Editing a nanobody against a NIPSNAP domain-containing protein

The target, a NIPSNAP domain-containing protein from Acidobacteriota: MKRVYLSIFFACIFAIVSQAQTPASTPPPTTAGNVSRVTYFDVKPGKMNDYVTFLRTNSRVIFEEQKKQGLILSYGYFTKPTTEGPGDWDVGLVVTYKNYADAIDFNAERGAKFDAITLAHYGSADERTKANNYVEELRTTVSSILVRAVTLNPMPK

The starting binder, a nanobody (VHH): EVQLVESGGGLVQPGGSLRLSCVGSGRFFEYNLVGWYRQAPGQEPEFLARIGLFGSTKYADSVKGRFTISRDLAKSTVYLQMDYLKPEDTAVYYCNARIALTGEEAWGQGTQVTVSS

The two are predicted to dock like this:
């Protein structure tokens, strides 16, 4: 009977240590999210219909396969309803990755998968090169940046 | 659906020329590779030429320099210009459309080319 108190003491000590889960770390002010590459395009005069056709028949198909293979998390296009004149962007593209490493680091295995997808879609490297040259006749790249989504955490109670 | 209609075949003397046409309709715009094959009786089909939407071309060695593939996207038409024809070019010529990614294909009904004196 007296030995039961010793076992209870060990359980109480363990429980006290479990309850002493302080110092409770203060939640960080922000939580880091996924990484996106945002690219802004200036569509050349009179080329918007041709550009949208190119996107629907080529870029969309390629991005859907990249998403299916888990190389990217998502992609999306957005437009600006007002243009400030020549050289201002008209169409934006966001591509979302799990992290910066997926977005910018050299990785031979990932790179080979990206290459294989576009090669399979176009059917040859020469056709792919010609397609890339063609799309440059439709629009120019204004800028391309990497950004990270950030959640603003509530203040502690 | 997609449909392909060949035309321009016929009888021609050796050293002559023909231009074959392949007109696509329906969902033809989904097929990014269009080309030409031929088949003589009792033989396997032979690849001749292929053109991509953006103008890449490929030719079989047997016709390189004599045959030229071209495309008019506005007319949904692919052409095979055949110059300096030889009796061994006698065959049924088929238009083929392919989605490179999936391998899905469509074929025309064929057009006869006969090279004879």
């Amino acid at each position: 009977m007296k030995r039961v108190y010793l076992s209870i003491f060990f359980a109480c000590i363990f429980a006290i240590v479990s309850q002493a889960q302080t110092p409770a770390s203060t939640p960080p002010p922000t939580t880091a999210g996924n990484v996106s590459r945002v690219t802004y395009f200036d569509v050349k005069p009179g080329k918007m219909n041709d550009y949208v056709t190119f996107l629907r028949t080529n870029s969309r198909v390629i991005f859907e396969e990249q998403k299916k293979q888990g190389l990217i998390l998502s992609y999306g296009y957005f437009t600006k309803p007002t243009t400030e004149g020549p050289g201002d962007w008209d169409v934006g593209l966001v591509v979302t990755y799990k992290n910066y490493a997926d977005a910018i680091d050299f990785n031979a295995e990932r790179g080979a998968k990206f290459d294989a997808i576009t090669l399979a879609h176009y059917g040859s490297a020469d056709e792919r090169t010609k397609a890339n040259n063609y799309v440059e006749e439709l629009r120019t790249t204004v800028s391309s940046i990497l950004v990270r989504a950030v959640t603003l955490n509530p203040m502690p109670k | 659906e997609v449909q392909l209609v060949e035309s321009g075949g016929g009888l021609v003397q050796p050293g002559g020329s023909l231009r074959l046409s392949c007109v696509g309709s329906g969902r033809f715009f989904e097929y990014n590779l269009v080309g030409w094959y031929r088949q003589a009786p009792g033989q396997e089909p032979e690849f001749l030429a292929r053109i991509g939407l953006f103008g890449s071309t490929k030719y079989a060695d047997s016709v390189k320099g004599r045959f030229t593939i071209s495309r008019d996207l506005a007319k949904s038409t692919v052409y095979l210009q055949m110059d300096y024809l030889k009796p061994e070019d006698t065959a049924v010529y088929y238009c083929n459309a392919r989605i490179a990614l999936t391998g899905e294909e469509a074929w025309g009904q064929g057009t006869q080319v006969t090279v004879s004196s």

Residues are numbered sequentially along each chain, not by an antibody scheme. The site on the target comprises the helical residues T53, F54, T57, N58, V61, E65, I117, A120, H121, Y122, D126, E127, K130, A131 and Y134, with G123 and S124 in a loop. Every structure and every effect on binding here is computed, not measured.

Each variant is made from the best design so far, called the template, and compared with it. All edits are to the binder.

Are F54->L and L101->N together harmful or helpful to the complex? Very harmful, in the prediction. The binder's F54, in CDR2, lies against the target's F54, N58, Y122, E127, K130, A131 and Y134. Its L101, in CDR3, rests on the target's A120 and H121 and makes a backbone hydrogen bond with A120. The variant cannot be placed reliably on the target. Shrinking the ring and making the leucine polar could each cost hydrophobic contact, so neither takes the blame alone. The template stays.

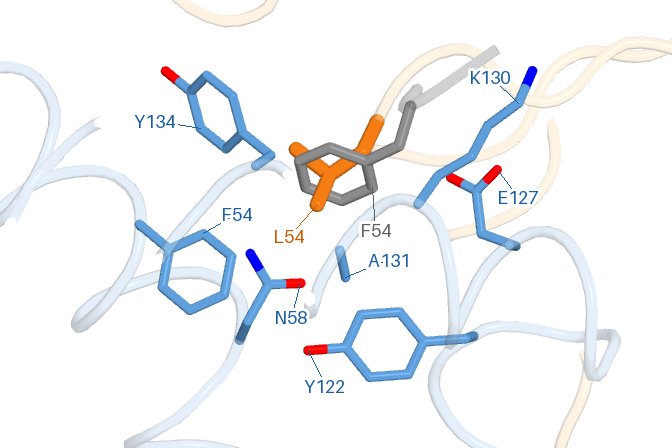
F54->L is shown with target F54, N58, Y122, E127, K130, A131 and Y134, with the old side chain gray, the new one orange and target residues blue. Here and below, any dashes link polar atoms that lie close in one sampled model; the text follows the consensus of the predictions, so the two can differ.

Is the G52->S variant worse at binding than the template? Yes, it is predicted to be far worse. This CDR2 glycine only grazes the target's E127, and with serine no dependable binding mode emerges. Even a small side chain may crowd the spot or disturb a loop shape that glycine allows.

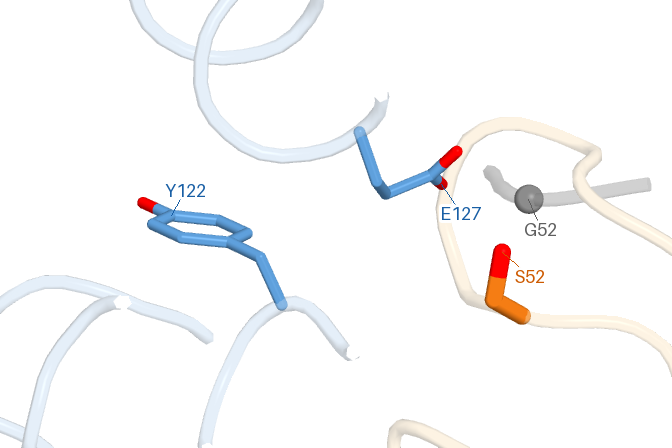
G52->S is shown with target Y122 and E127.

What is the expected binding outcome of A100->R? It is likely much impaired relative to the template. The CDR3 alanine sits lightly against the target's A120, H121, Y122 and G123, and the arginine variant has no well-defined position. A long, charged side chain probably finds neither room nor an acidic partner along this stretch.

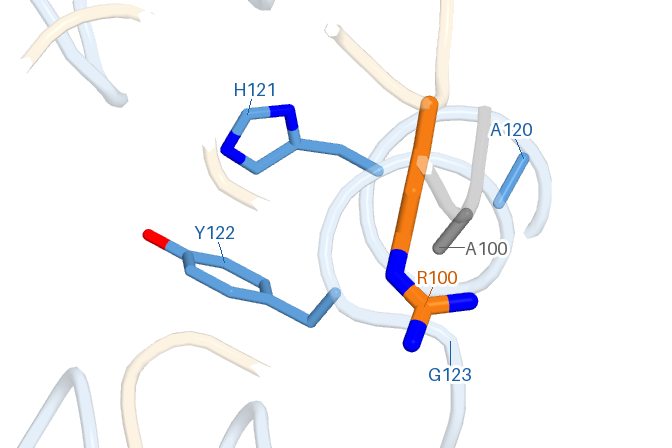
A100->R is shown with target A120, H121, Y122 and G123.

What happens to binding if we go with L101->I? It is predicted to weaken. Leucine contacts the target's A120 and H121, whereas the isoleucine variant's placement is uncertain. The two residues are equal in size and both hydrophobic, which suggests that shape matters: isoleucine branches next to the backbone, where leucine's hydrogen bond to A120 forms.

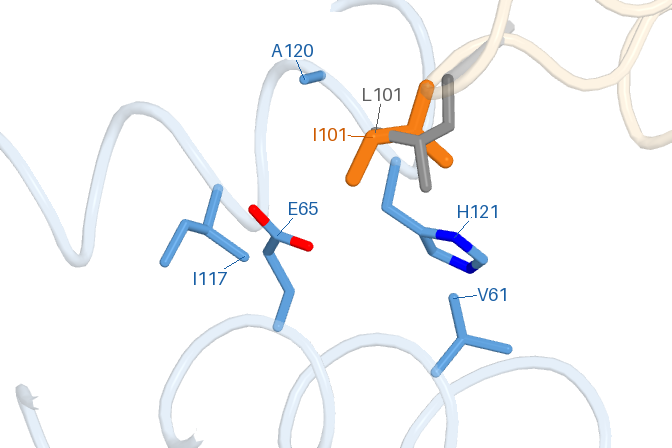
L101->I is shown with target V61, E65, I117, A120 and H121.

Is A100->F harmful or helpful to the complex? The modelled effect is very harmful. Alanine's light contact with target residues A120 to G123 gives way to no trustworthy arrangement. Since an uncharged ring fares badly just as arginine does, bulk is a likelier problem here than charge.

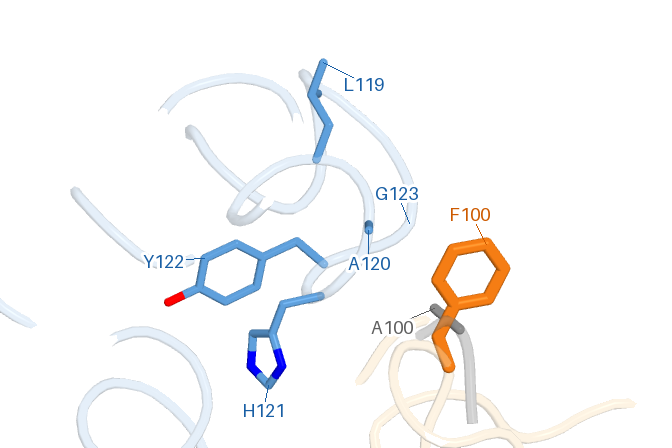
A100->F is shown with target L119, A120, H121, Y122 and G123.

Is the variant with N32->M and A100->M worse at binding than the template? Yes, it is computed to be far worse, and how it would sit is unclear. N32, in CDR1, hydrogen-bonds to the backbone of the target's H121, a role that methionine's side chain is poorly equipped to fill. Position 100 also grows again beside the same residue. Either edit could be responsible.

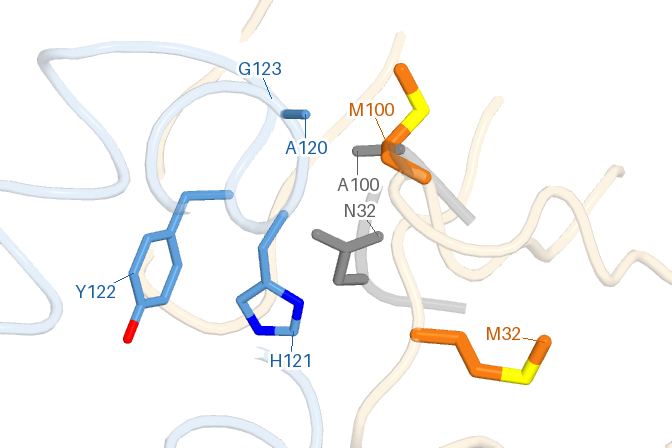
A100->M and N32->M are shown with target A120, H121, Y122 and G123.

What is the expected binding outcome of L33->Y with G52->R? Binding is likely far weaker than the template's. L33, in CDR1, just brushes the target's Y122, as G52 does E127, and the variant finds no convincing fit. Arginine might in principle pair with E127, but both edits add bulk where the chains already meet. The earlier serine result makes position 52 a suspect, while tyrosine's own effect is unknown.

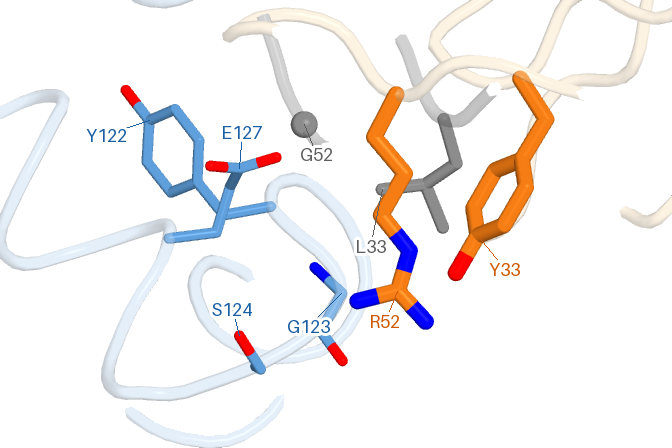
G52->R and L33->Y are shown with target Y122, G123, S124 and E127.

What happens to binding if we go with S56->G? Predicted binding gets much weaker. This CDR2 serine lies against the target's D126, E127 and K130, and hydrogen-bonds to E127 through both backbone and side chain. With glycine, the complex is poorly determined. A hydroxyl suits an acidic neighbor, so removing it probably costs a useful bond and may also loosen the loop.

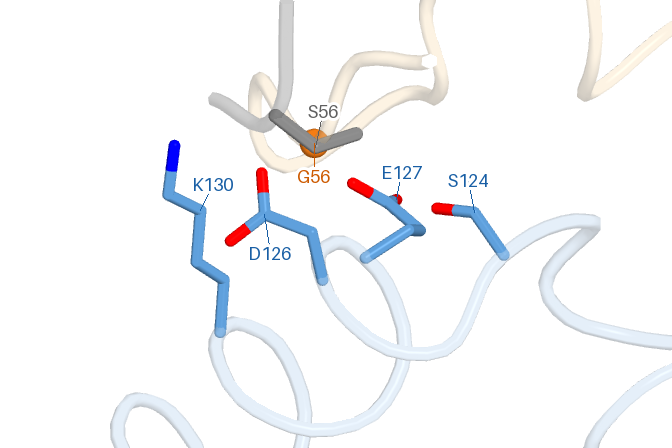
S56->G is shown with target S124, D126, E127 and K130.

Is E30->D harmful or helpful to the complex? Harmful, according to the prediction. The edit shortens a CDR1 side chain and keeps its negative charge. Neither residue makes lasting contact with the target, so the contacts do not explain the loss.

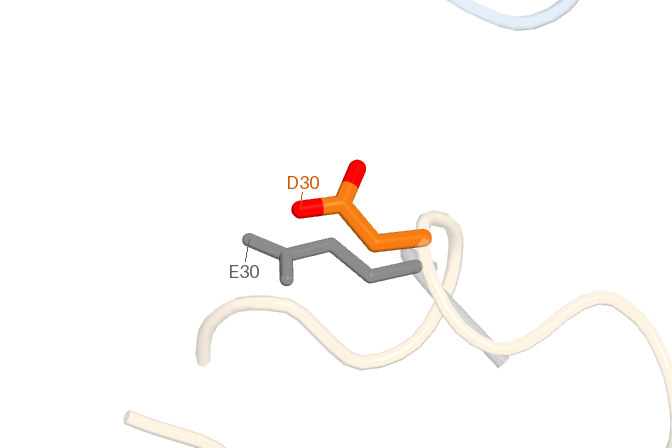
E30->D is shown alone, with no target residue close enough to draw.

Is the I99->D variant worse at binding than the template? Yes, far worse by prediction. I99, in CDR3, has no persistent contact with the target, yet the aspartate variant lacks a reliable placement. No lost contact accounts for this. A short, acidic side chain may unsettle the loop that presents L101.

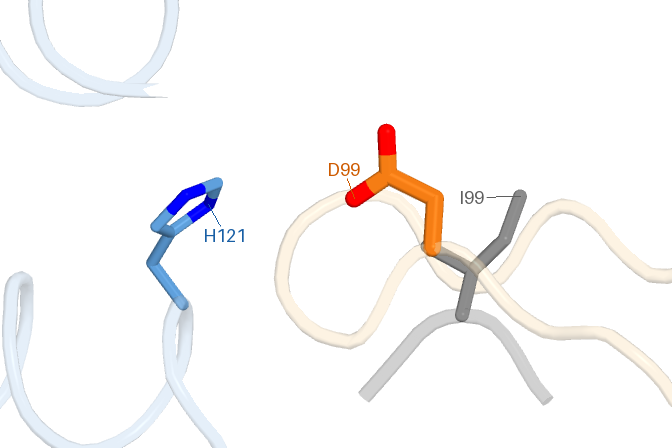
I99->D is shown with target H121.

What is the expected binding outcome of G52->E with G55->N? It is likely severely impaired. Both CDR2 glycines skim the target's E127, and G55 also skims K130, while the variant settles into no clear arrangement. Glutamate would bring like charges together, but neutral and positive replacements at 52 also fare badly, so limited space or loop shape is the more consistent reading. The share due to G55->N is unknown.

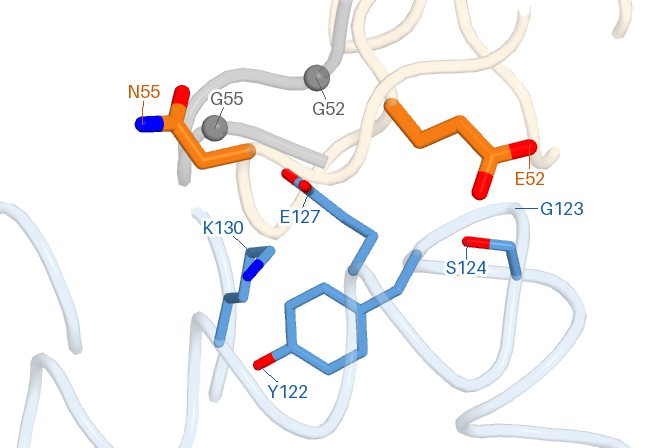
G55->N and G52->E are shown with target Y122, G123, S124, E127 and K130, with the variant laid onto the earlier design's pose.

What happens to binding if we go with F54->W and G55->S? It is expected to weaken greatly. The template's broad contact from F54, reaching from the target's F54 to its Y134, has no dependable counterpart in the variant. Tryptophan may be too large for that surface, or serine may disturb the turn beside E127. The pairing leaves this open, and the starting design is still the template.

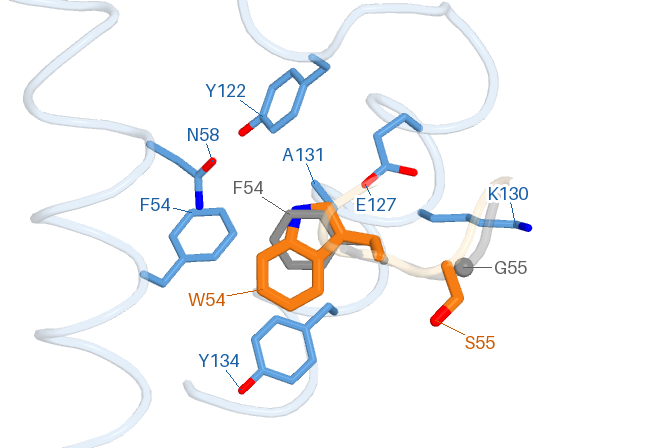
F54->W and G55->S are shown with target F54, N58, Y122, E127, K130, A131 and Y134.

Is L53->Y harmful or helpful to the complex? Helpful, in the prediction. Both leucine and tyrosine at this CDR2 position hydrogen-bond to the target's E127 through their backbone. The difference appears elsewhere, as the binder's N32 gains a hydrogen bond to the backbone of the target's Y122. The ring may help position the neighboring loops, although no direct contact explains the gain. This variant becomes the template.

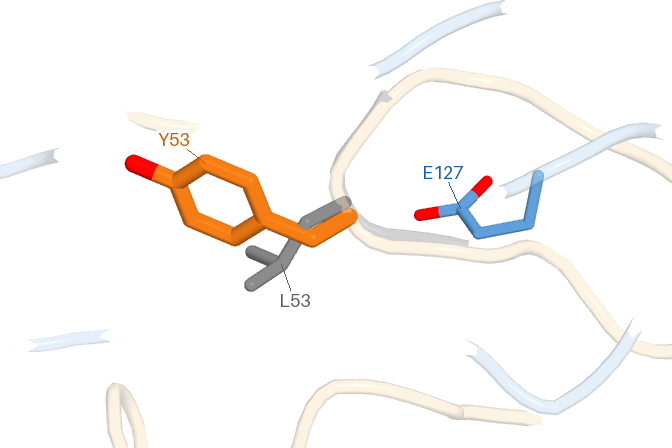
L53->Y is shown with target E127.

Is the variant with F29->L and A100->G worse at binding than the template? No, it is predicted to be better. In CDR1, F29 has no stable target contact, whereas L29 lightly meets the target's T57. G100 still grazes the target's A120 and H121, but no longer Y122 or G123. The binder's E30 now rests against T57, and its L101 reaches the target's V61 and E65. In exchange, N32 loses its bond to Y122, the binder's F54 leaves N58, and S56 leaves K130.

The binder seems to shift toward the helix carrying T57 and V61. Removing a methyl group at 100 may allow this, consistent with the poor results for larger residues there, but neither edit is tested alone. Both join Y53 in the template.

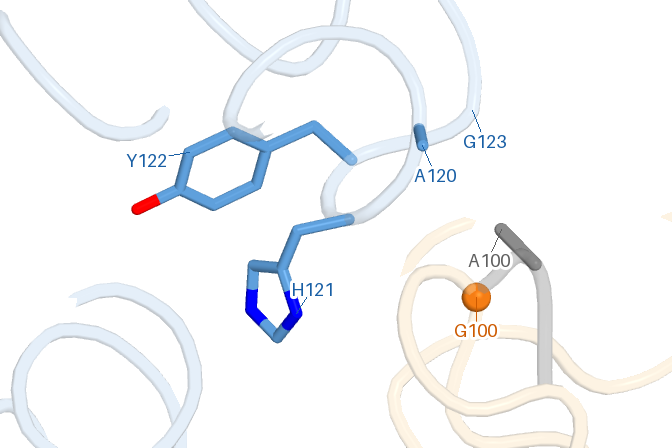
A100->G is shown with target A120, H121, Y122 and G123.

What is the expected binding outcome of R98->K with I99->K? It is likely improved relative to the template. In CDR3, position 98 makes no sustained target contact before or after, and 99 gives up a faint contact with the target's V61. Meanwhile the binder's L29 settles against T57 as E30 moves off it. The contacts offer no direct explanation. Lysine at 99 might suit the surroundings of the target's acidic E65 better than aspartate does, but no salt bridge appears and the edits are not separated. Both are kept.

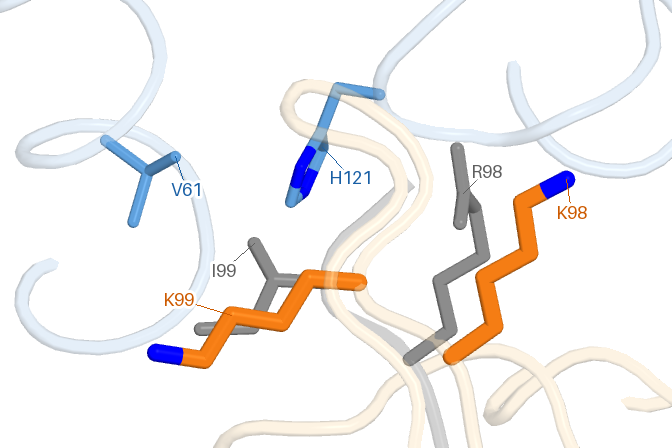
I99->K and R98->K are shown with target V61 and H121.

The best design overall carries F29->L, L53->Y, R98->K, I99->K and A100->G. It is predicted to bind far better than the starting design, and its interface is modelled with confidence.

Its sequence is: EVQLVESGGGLVQPGGSLRLSCVGSGRFLEYNLVGWYRQAPGQEPEFLARIGYFGSTKYADSVKGRFTISRDLAKSTVYLQMDYLKPEDTAVYYCNAKKGLTGEEAWGQGTQVTVSS

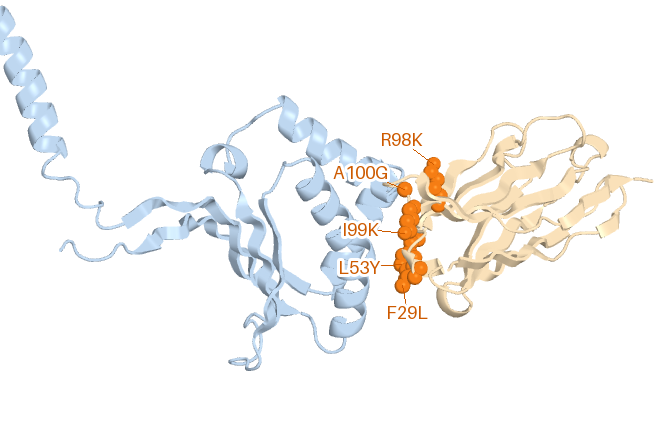
The whole final complex is shown with the target pale blue, the binder pale orange and the side chains that differ from the start as orange spheres.

The predictions favor a binder with hydrophobic side chains set against the target's helices. Phenylalanine at 54 meets the target's F54, E127, K130, A131 and Y134, leucine at 101 meets V61, E65, I117 and H121, and leucine at 29 meets T57. Polar groups complete the interface. The backbone of binder residues 53 to 56 hydrogen-bonds to the target's E127, serine at 56 bonds to D126 and E127, and asparagine at 32 bonds to the backbone of H121. Tyrosine is preferred to leucine at 53, and lysines at 98 and 99 are favored as a pair, apparently for indirect reasons.

The predictions also favor glycine at 52 and very little bulk at 100. They argue against isoleucine at 101, glycine at 56, and aspartate at 30 or 99. Replacements of the binder's N32, L33, F54 and G55 appear only in unfavorable pairs, so the case for keeping each is less direct.